# Reading the interface between a nanobody and RecX

The target is the regulatory protein RecX from a gammaproteobacterium, possibly a single domain of it.

Target sequence: MDNEEFKLIYNKALDLISRREHSKYELFLKVKRKFPDRTKVIDNALTKLEEHGLINDRRFAEMYVMHRANKGFGPKKIEMELQNKKISSLIISEIINDFEGWNEAIKKSYKKKFGEKNLSEVGAILKAKRFLYQRGFNELQIQSVLGDA

Starting nanobody: QVQLVESGGGLVQPGGSLRLSCAASGFTSDLRLMAWFRQAPGKEREGVSWLIPNNDYTTYVDSVKDRFTISRHNANNTVYLQMNMLKPEDTAIYYCAARGGRTSTSGGMDHAYWGQGTQVTVSS

Predicted complex (target, then binder):
């Protein structure tokens, strides 16, 4: 009985990760929805998938940061999103600090919202700062786009 | 460029056998997972069989257990699905799927690559 249930749970997890990368927590929630009250069996199945390298939270977080930064989001917003996916704070800190693409991300965010315009009017600059803050960029990053020559 | 090309589909009588092949090319690193999916008329595409190249672990959904065998040949990066004792309910388009390698577009999530599918029809 437990062996047959493990196989059903394991195959469900395989079906899900066959389609795309998942964090361990996201996969757990999806499998739990189909097999409620089976937390121990689910944990065992996910551990086996981790051992085979089919899920890996560091790999997930690295790809997630690259994906979101390419869409013009900044480190503060991406950090929050990874926290909600239960990625460990150590992994989040290392990935965010090691990522070298923040300058390109903020330029992409700026270009997508404002095009090629050079803003000089104080009110427009303030609106742009608010926008980039909401995208998750910090003050130094925002100044690199708006506050220098 | 990543490509998955299926072959070996066709029409077969109940109880017969078919061998599907999936040739995988364009991956820059070892494959992490190979799978066969199928989509019957009016149904969603569902996983049928999986192979984990790291240790050649294989598994199957119950409906094909002991009738289907997934395997691979390392020399040409080809995955096979041997289908024996075929039943009318096995009628579907069969798709090869693979994950692995760093072949996604810049900034993209690691999604599976899919073949175009090959039709398997089991009818009396």

The site is mostly helical. It includes the target's Tyr10, Asn11, Leu14, Asp15, Ile17, Ser18 and Arg19, the loop residues Arg20, Glu21 and Leu54, and His52, Arg59, Phe60 and Met63.

All structures and effects on binding described here come from computation, not from laboratory measurement. Numbering is sequential along each chain, with no antibody scheme. Every substitution is in the nanobody, and each candidate is built on and compared with the reference, the best design so far.

## 1. p.Trp50Tyr + p.Arg99Phe + p.Met109Gln

Trp50 covers target Asn11, Leu14 and Asp15 and hydrogen-bonds to Ser18. Arg99 forms a salt bridge with target Glu21, and Met109 rests on target Phe60 and Met63. What follows from changing them together?

Prediction: The combination is computed to be strongly unfavorable. Tyr50 keeps only target Leu14, Phe99 loses the salt bridge, and Gln109 moves to target His67. Losses spread across the site probably add up.

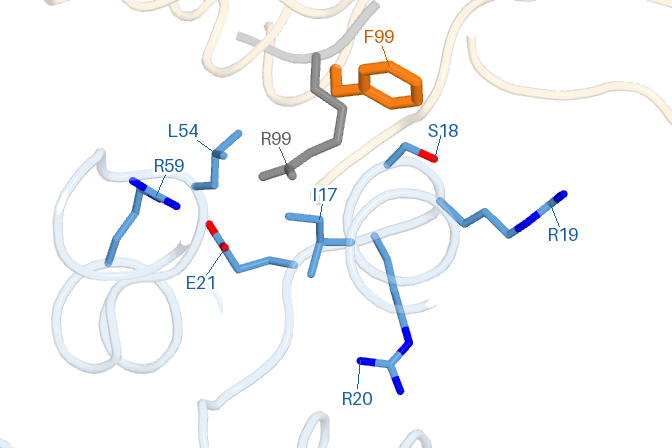
p.Arg99Phe near target Ile17, Ser18 and Glu21, with the old side chain gray, the new one orange and target residues blue. Throughout, dashed lines are the polar contacts of just the one model drawn; the text follows the consensus of the predictions, so the two can differ.

## 2. p.Trp50Leu + p.Asp110Tyr

Trp50 lies along the target helix, while Asp110 touches target Met63 and pairs backbones with the like-charged Glu21. How do leucine and tyrosine compare?

Prediction: This candidate is computed to be highly unfavorable. Tyr110 packs widely, including on target Phe60 and Tyr64, but Leu50 touches just target Leu14 and Leu54. The lost ring and its hydrogen bond may outweigh the added packing.

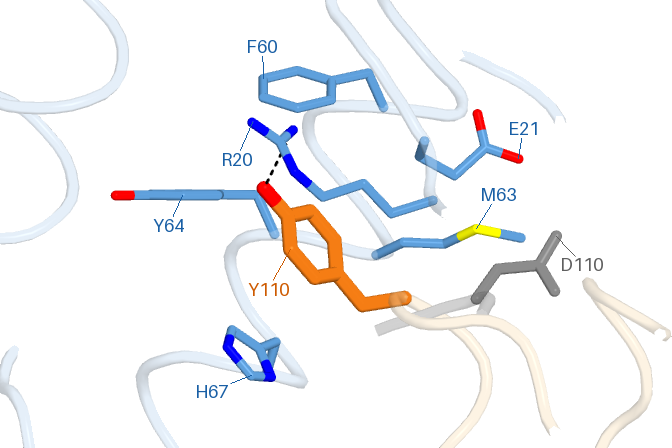
p.Asp110Tyr among target Arg20, Glu21, Phe60, Met63 and Tyr64.

## 3. p.Ile52Leu + p.Arg99Ser + p.Asp110Glu

Ile52 packs against target His52 and Leu54, and Arg99 and Asp110 both meet target Glu21. What is the net effect?

Prediction: The computed effect is neutral, so the reference stays. Leu52 keeps its partners, Glu110 remains beside target Glu21, and Ser99 only grazes target Ser18. The salt bridge seems dispensable here, perhaps because arginine also brings repulsion from target Arg59.

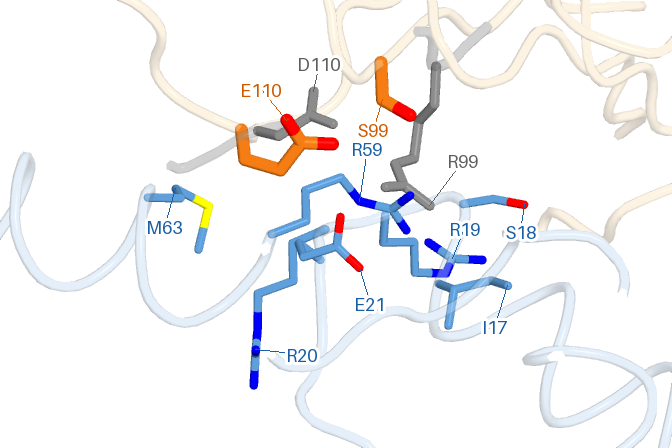
p.Arg99Ser and p.Asp110Glu near target Ser18, Glu21, Arg59 and Met63.

## 4. p.Leu33Phe + p.Tyr57Gly

Leu33 contacts target Ser18 and Leu54, and Tyr57 contacts target Tyr10 and Lys48. What happens when one position gains a ring and the other loses one?

Prediction: The exchange is computed to be unfavorable. Phe33 adds target Ile17, but Gly57 has no lasting partner, and CDR3 loses its backbone bond to target Glu21. Lost packing or crowding could be responsible.

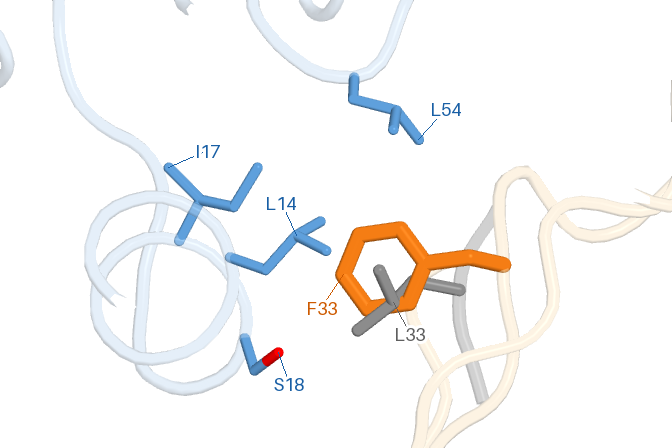
p.Leu33Phe beside target Ile17, Ser18 and Leu54.

## 5. p.Leu33Ala + p.Ser106Arg + p.Gly107Asp

Leu33 sits on target Ser18 and Leu54, whereas Ser106 and Gly107 merely brush target Asn70 and Met66. Does the balance shift?

Prediction: It is computed to stay about level. Ala33 hardly reaches the target, and the new charges only skim target His67, which gains a hydrogen bond from the binder's Gly108 backbone. That gain may offset the lost packing.

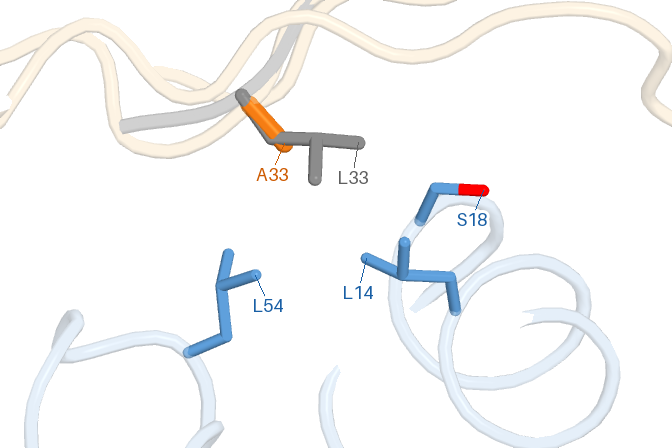
p.Leu33Ala with target Leu14, Ser18 and Leu54.

## 6. p.Arg99Lys + p.His111Asn

Arg99 bonds to target Glu21 and the Ile17 backbone, and His111 leans on target Arg20. How does this pair fare?

Prediction: It is computed to be favorable and becomes the reference. Lys99 keeps the salt bridge and packs on target Ile17, while Asn111 has no steady contact. The binder's Asp110 gains a salt bridge to target Arg59. Slimmer side chains may let CDR3 settle better, though neither is tested alone.

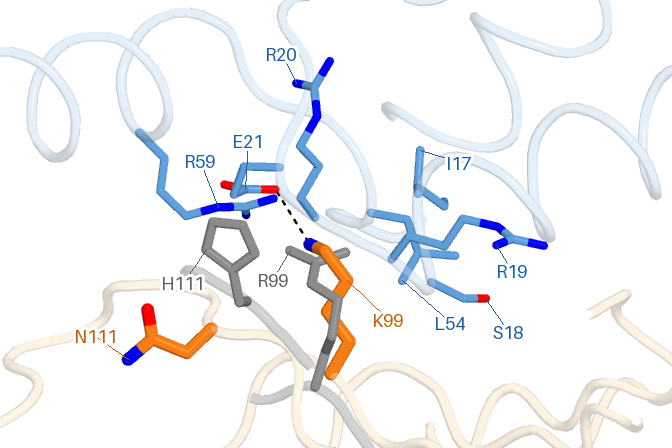
p.Arg99Lys and p.His111Asn near target Ile17, Arg20, Glu21 and Arg59.

## 7. p.Trp50Asn + p.Met109Ile

Trp50 spans target Asn11 to Ser18, and Met109 touches target Met63. What do an amide and a branched side chain do here?

Prediction: The result is computed to be severely unfavorable, with no reliable binding arrangement. New contacts cannot be read, but asparagine plausibly covers too little of the target helix.

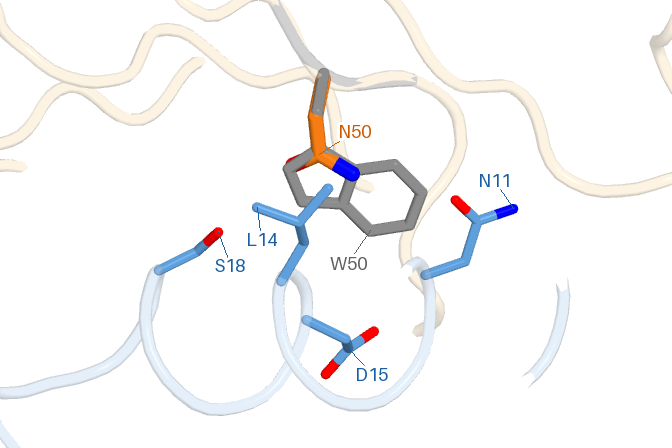
p.Trp50Asn, laid onto the earlier pose, with target Asn11, Leu14, Asp15 and Ser18.

## 8. p.Thr59Ala + p.Lys99Pro

Thr59 hydrogen-bonds to target Asn11, and Lys99 pairs with target Glu21. How does the complex respond?

Prediction: These substitutions are computed to be unfavorable. Both polar links disappear, the nanobody shifts, and its Met109 leaves target Met63. Since serine was tolerated at position 99, proline's rigidity or the missing threonine hydroxyl may matter more than the charge.

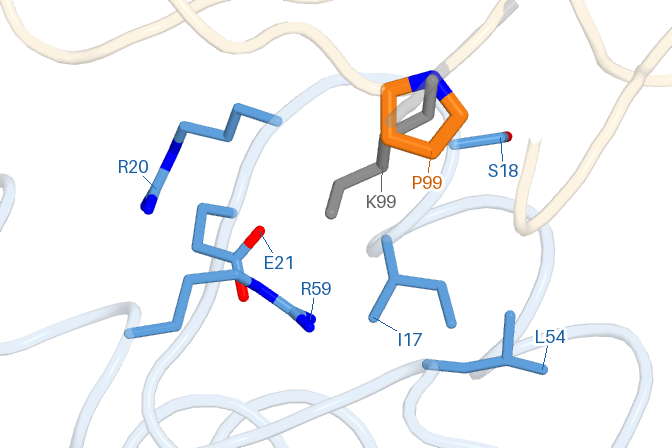
p.Lys99Pro near target Ile17, Ser18 and Glu21.

## 9. p.Leu33Met + p.Asn54Ser + p.Ala112Lys

Leu33 meets target Leu14 and Ser18, Asn54 grazes target His52, and Ala112 rests on target Arg19. Where does this set land?

Prediction: It is computed to be roughly even with the reference, which stays. Met33 packs on target Ile17 and Ser18, Ser54 hydrogen-bonds to target His52, and Lys112 loses steady contact. Gains and losses appear to cancel.

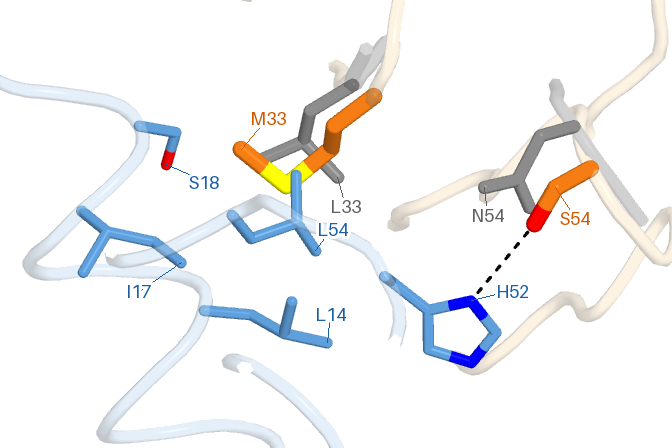
p.Leu33Met and p.Asn54Ser with target Ile17, Ser18 and His52.

## 10. p.Arg32Leu + p.Trp50Tyr + p.Ala112Gln

Arg32 lies near the like-charged target Arg59, Trp50 covers target Asn11 to Ser18, and Ala112 touches target Arg19. What would you expect?

Prediction: No real change is computed, and the reference holds. Tyr50 packs on target Leu14 and hydrogen-bonds to Asp15, Leu32 finds target Leu54, and Gln112 bonds to the target Glu21 backbone. Another polar aromatic can apparently serve at position 50, so tyrosine alone may not explain candidate 1.

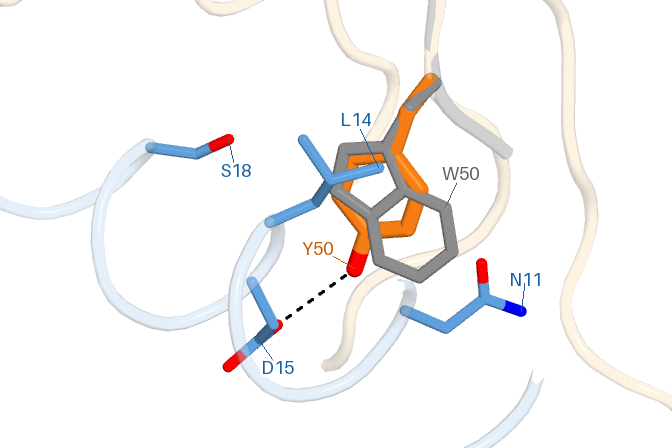
p.Trp50Tyr against target Asn11, Leu14, Asp15 and Ser18.

## 11. p.Leu33Val + p.Trp50Leu + p.Ile52Lys

Leu33 and Trp50 share target Leu14 and Ser18, and Ile52 contacts target His52 and Leu54. How does reshaping this patch play out?

Prediction: It is computed to be very unfavorable, and no dependable pose emerges. Removing the ring while placing a charge beside target Leu54 probably undermines the hydrophobic contact.

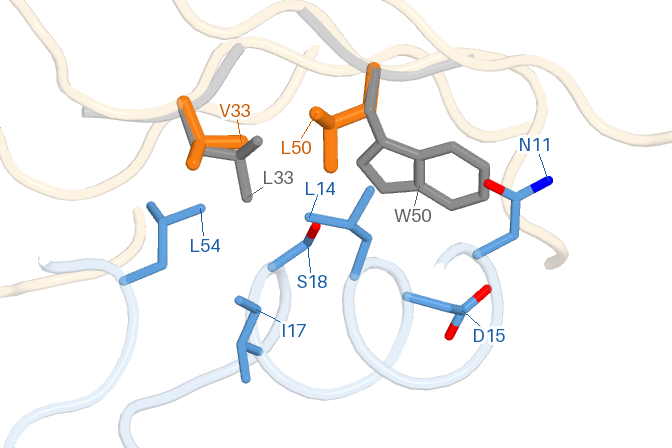
p.Trp50Leu and p.Leu33Val, laid onto the earlier pose, with target Leu14, Ser18 and Leu54.

## 12. p.Ile52Phe + p.Tyr57Phe + p.Asp110Glu

Ile52 touches target His52 and Leu54, Tyr57 packs on target Tyr10, and Asp110 pairs with target Arg59. What comes of keeping each residue's broad character?

Prediction: The set is computed to be strongly unfavorable. Phe52 contacts target Leu14 and Leu54, Phe57 barely reaches target Tyr10, and Glu110 trades the salt bridge for a backbone bond to target Glu21. The bulkier Phe52 may displace its neighbors, as the binder's Leu33 loses target Leu14.

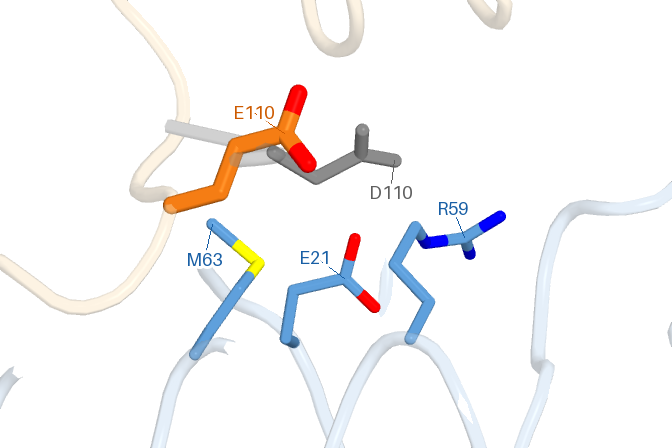
p.Asp110Glu with target Glu21, Arg59 and Met63, the old binder laid onto the new pose.

## 13. p.Arg32Leu + p.Gly101Ser + p.Asp110Asn

Arg32 is near target Arg59, Gly101 has no steady partner, and Asp110 lies against both target Arg59 and Glu21. What does removing these charges do?

Prediction: The change is computed to be favorable, giving a new reference. The new side chains touch the target only lightly, but the binder's Met109 and Lys99 gain hydrogen bonds to the backbones of target Glu21 and Ile17, respectively. Relief of like-charge repulsion may outweigh the lost salt bridge, though no substitution is isolated.

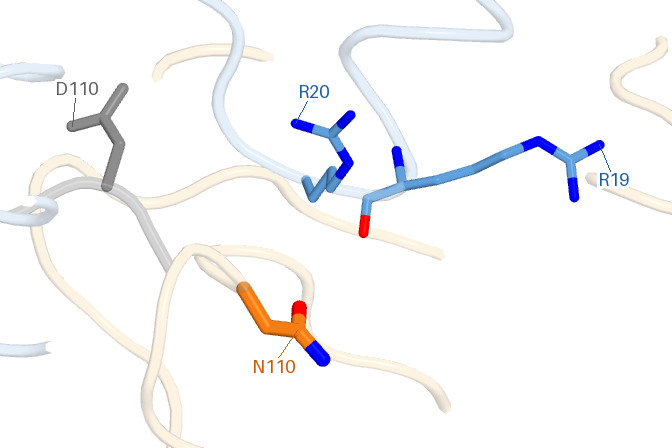
p.Asp110Asn near target Arg19 and Arg20, the old binder laid onto the new pose.

## 14. p.Asp56Gly + p.Arg102Leu + p.Thr103Pro

Asp56 and Arg102 make no lasting target contact, and Thr103 rests on target Met63. How does this candidate compare?

Prediction: It is computed to be essentially neutral and is not carried forward. Pro103 still packs on target Met63, and the other positions remain free, which likely explains the tolerance.

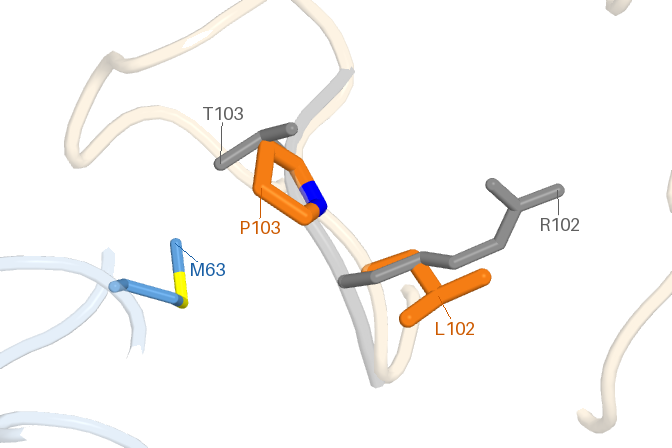
p.Thr103Pro and p.Arg102Leu with target Met63.

## 15. p.Leu33Tyr + p.Ala112Asn

Leu33 packs on target Leu14, Ser18 and Leu54, and Ala112 on target Arg19. What do larger, more polar residues bring?

Prediction: A large unfavorable effect is computed. Tyr33 hydrogen-bonds to target Ser18 but loses Leu14, Asn112 moves to target Ser18 and Arg20, and the binder's Met109 loses its backbone bond. As with phenylalanine, a ring at position 33 may crowd the interface.

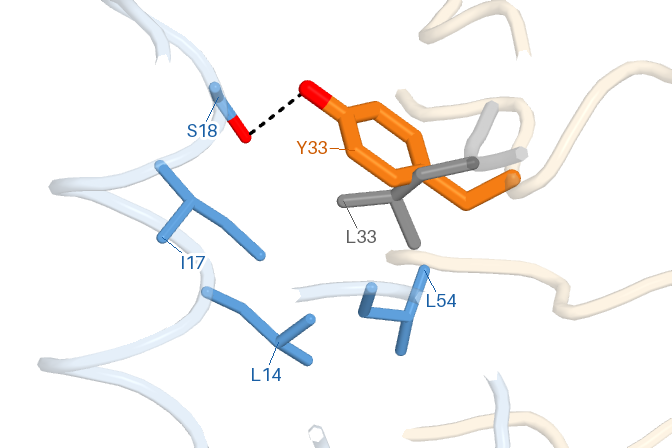
p.Leu33Tyr among target Leu14, Ser18 and Leu54.

## 16. p.Trp50Ile + p.Thr59Lys

Trp50 and Thr59 both contact target Asn11, by packing and hydrogen bonding respectively. What if both are replaced?

Prediction: The pair is computed to be deeply unfavorable, leaving no trustworthy pose. Isoleucine lacks the broad ring, and lysine may be repelled by target Lys7.

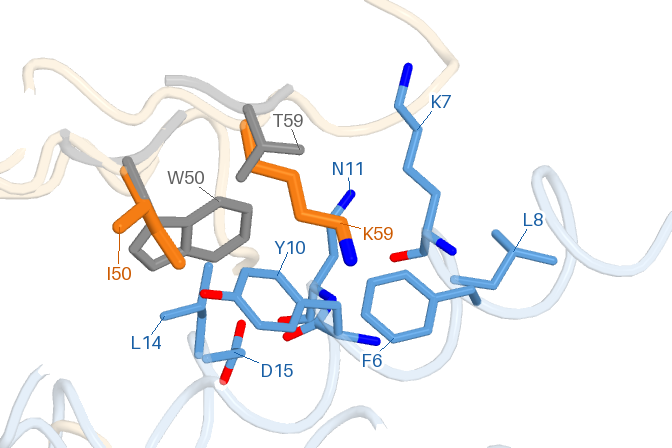
p.Thr59Lys and p.Trp50Ile, laid onto the earlier pose, with target Lys7, Asn11, Leu14 and Asp15.

## 17. p.Leu33Asp + p.Tyr57Trp + p.Asn111Val

Leu33 touches target Leu14, Ser18 and Leu54, and Tyr57 touches target Tyr10. Asn111 now bonds to the target Glu21 backbone and packs on Met63. How do these substitutions fare?

Prediction: They are computed to be sharply unfavorable, and the nanobody cannot be placed with confidence. Burying aspartate between leucines is probably costly, and valine's side chain cannot hydrogen-bond.

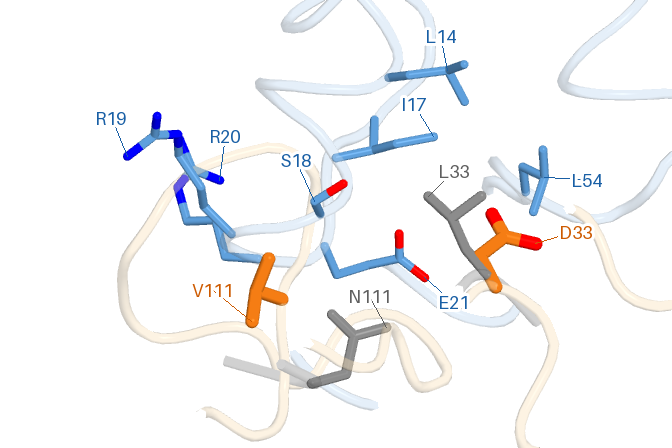
p.Asn111Val and p.Leu33Asp, laid onto the earlier pose, with target Leu14, Ser18, Glu21 and Leu54.

## What RecX wants from a binder

The best design is candidate 13, carrying p.Arg32Leu + p.Arg99Lys + p.Gly101Ser + p.Asp110Asn + p.His111Asn. It is predicted to bind far better than the start, with a confidently modelled interface.

Final sequence: QVQLVESGGGLVQPGGSLRLSCAASGFTSDLLLMAWFRQAPGKEREGVSWLIPNNDYTTYVDSVKDRFTISRHNANNTVYLQMNMLKPEDTAIYYCAAKGSRTSTSGGMNNAYWGQGTQVTVSS

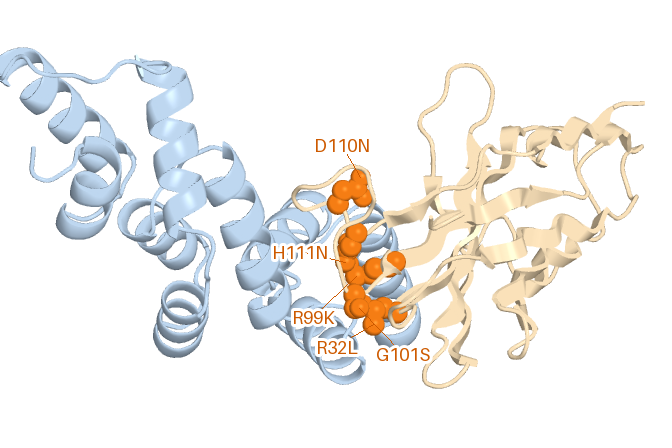
The final complex, with the target pale blue, the binder pale orange and side chains that differ from the start as orange spheres.

The predictions favor an aromatic hydrogen-bond donor at binder position 50, over target Leu14, Asp15 and Ser18. Tryptophan fits and tyrosine can serve, while every candidate without a ring there fares far worse. Binder positions 33 and 52 suit modest aliphatic side chains near target Leu54. Rings or charges at either appear only in losing candidates, as do replacements of the binder's Tyr57, Thr59 and Met109.

Around target Glu21 and Arg59, the predictions favor Lys99 for the salt bridge, neutral residues at binder positions 32 and 110, and hydrogen bonds from Met109 and Asn111 to the Glu21 backbone. Phenylalanine and proline at position 99 look best avoided. Because substitutions always come in groups, each of these preferences remains an inference.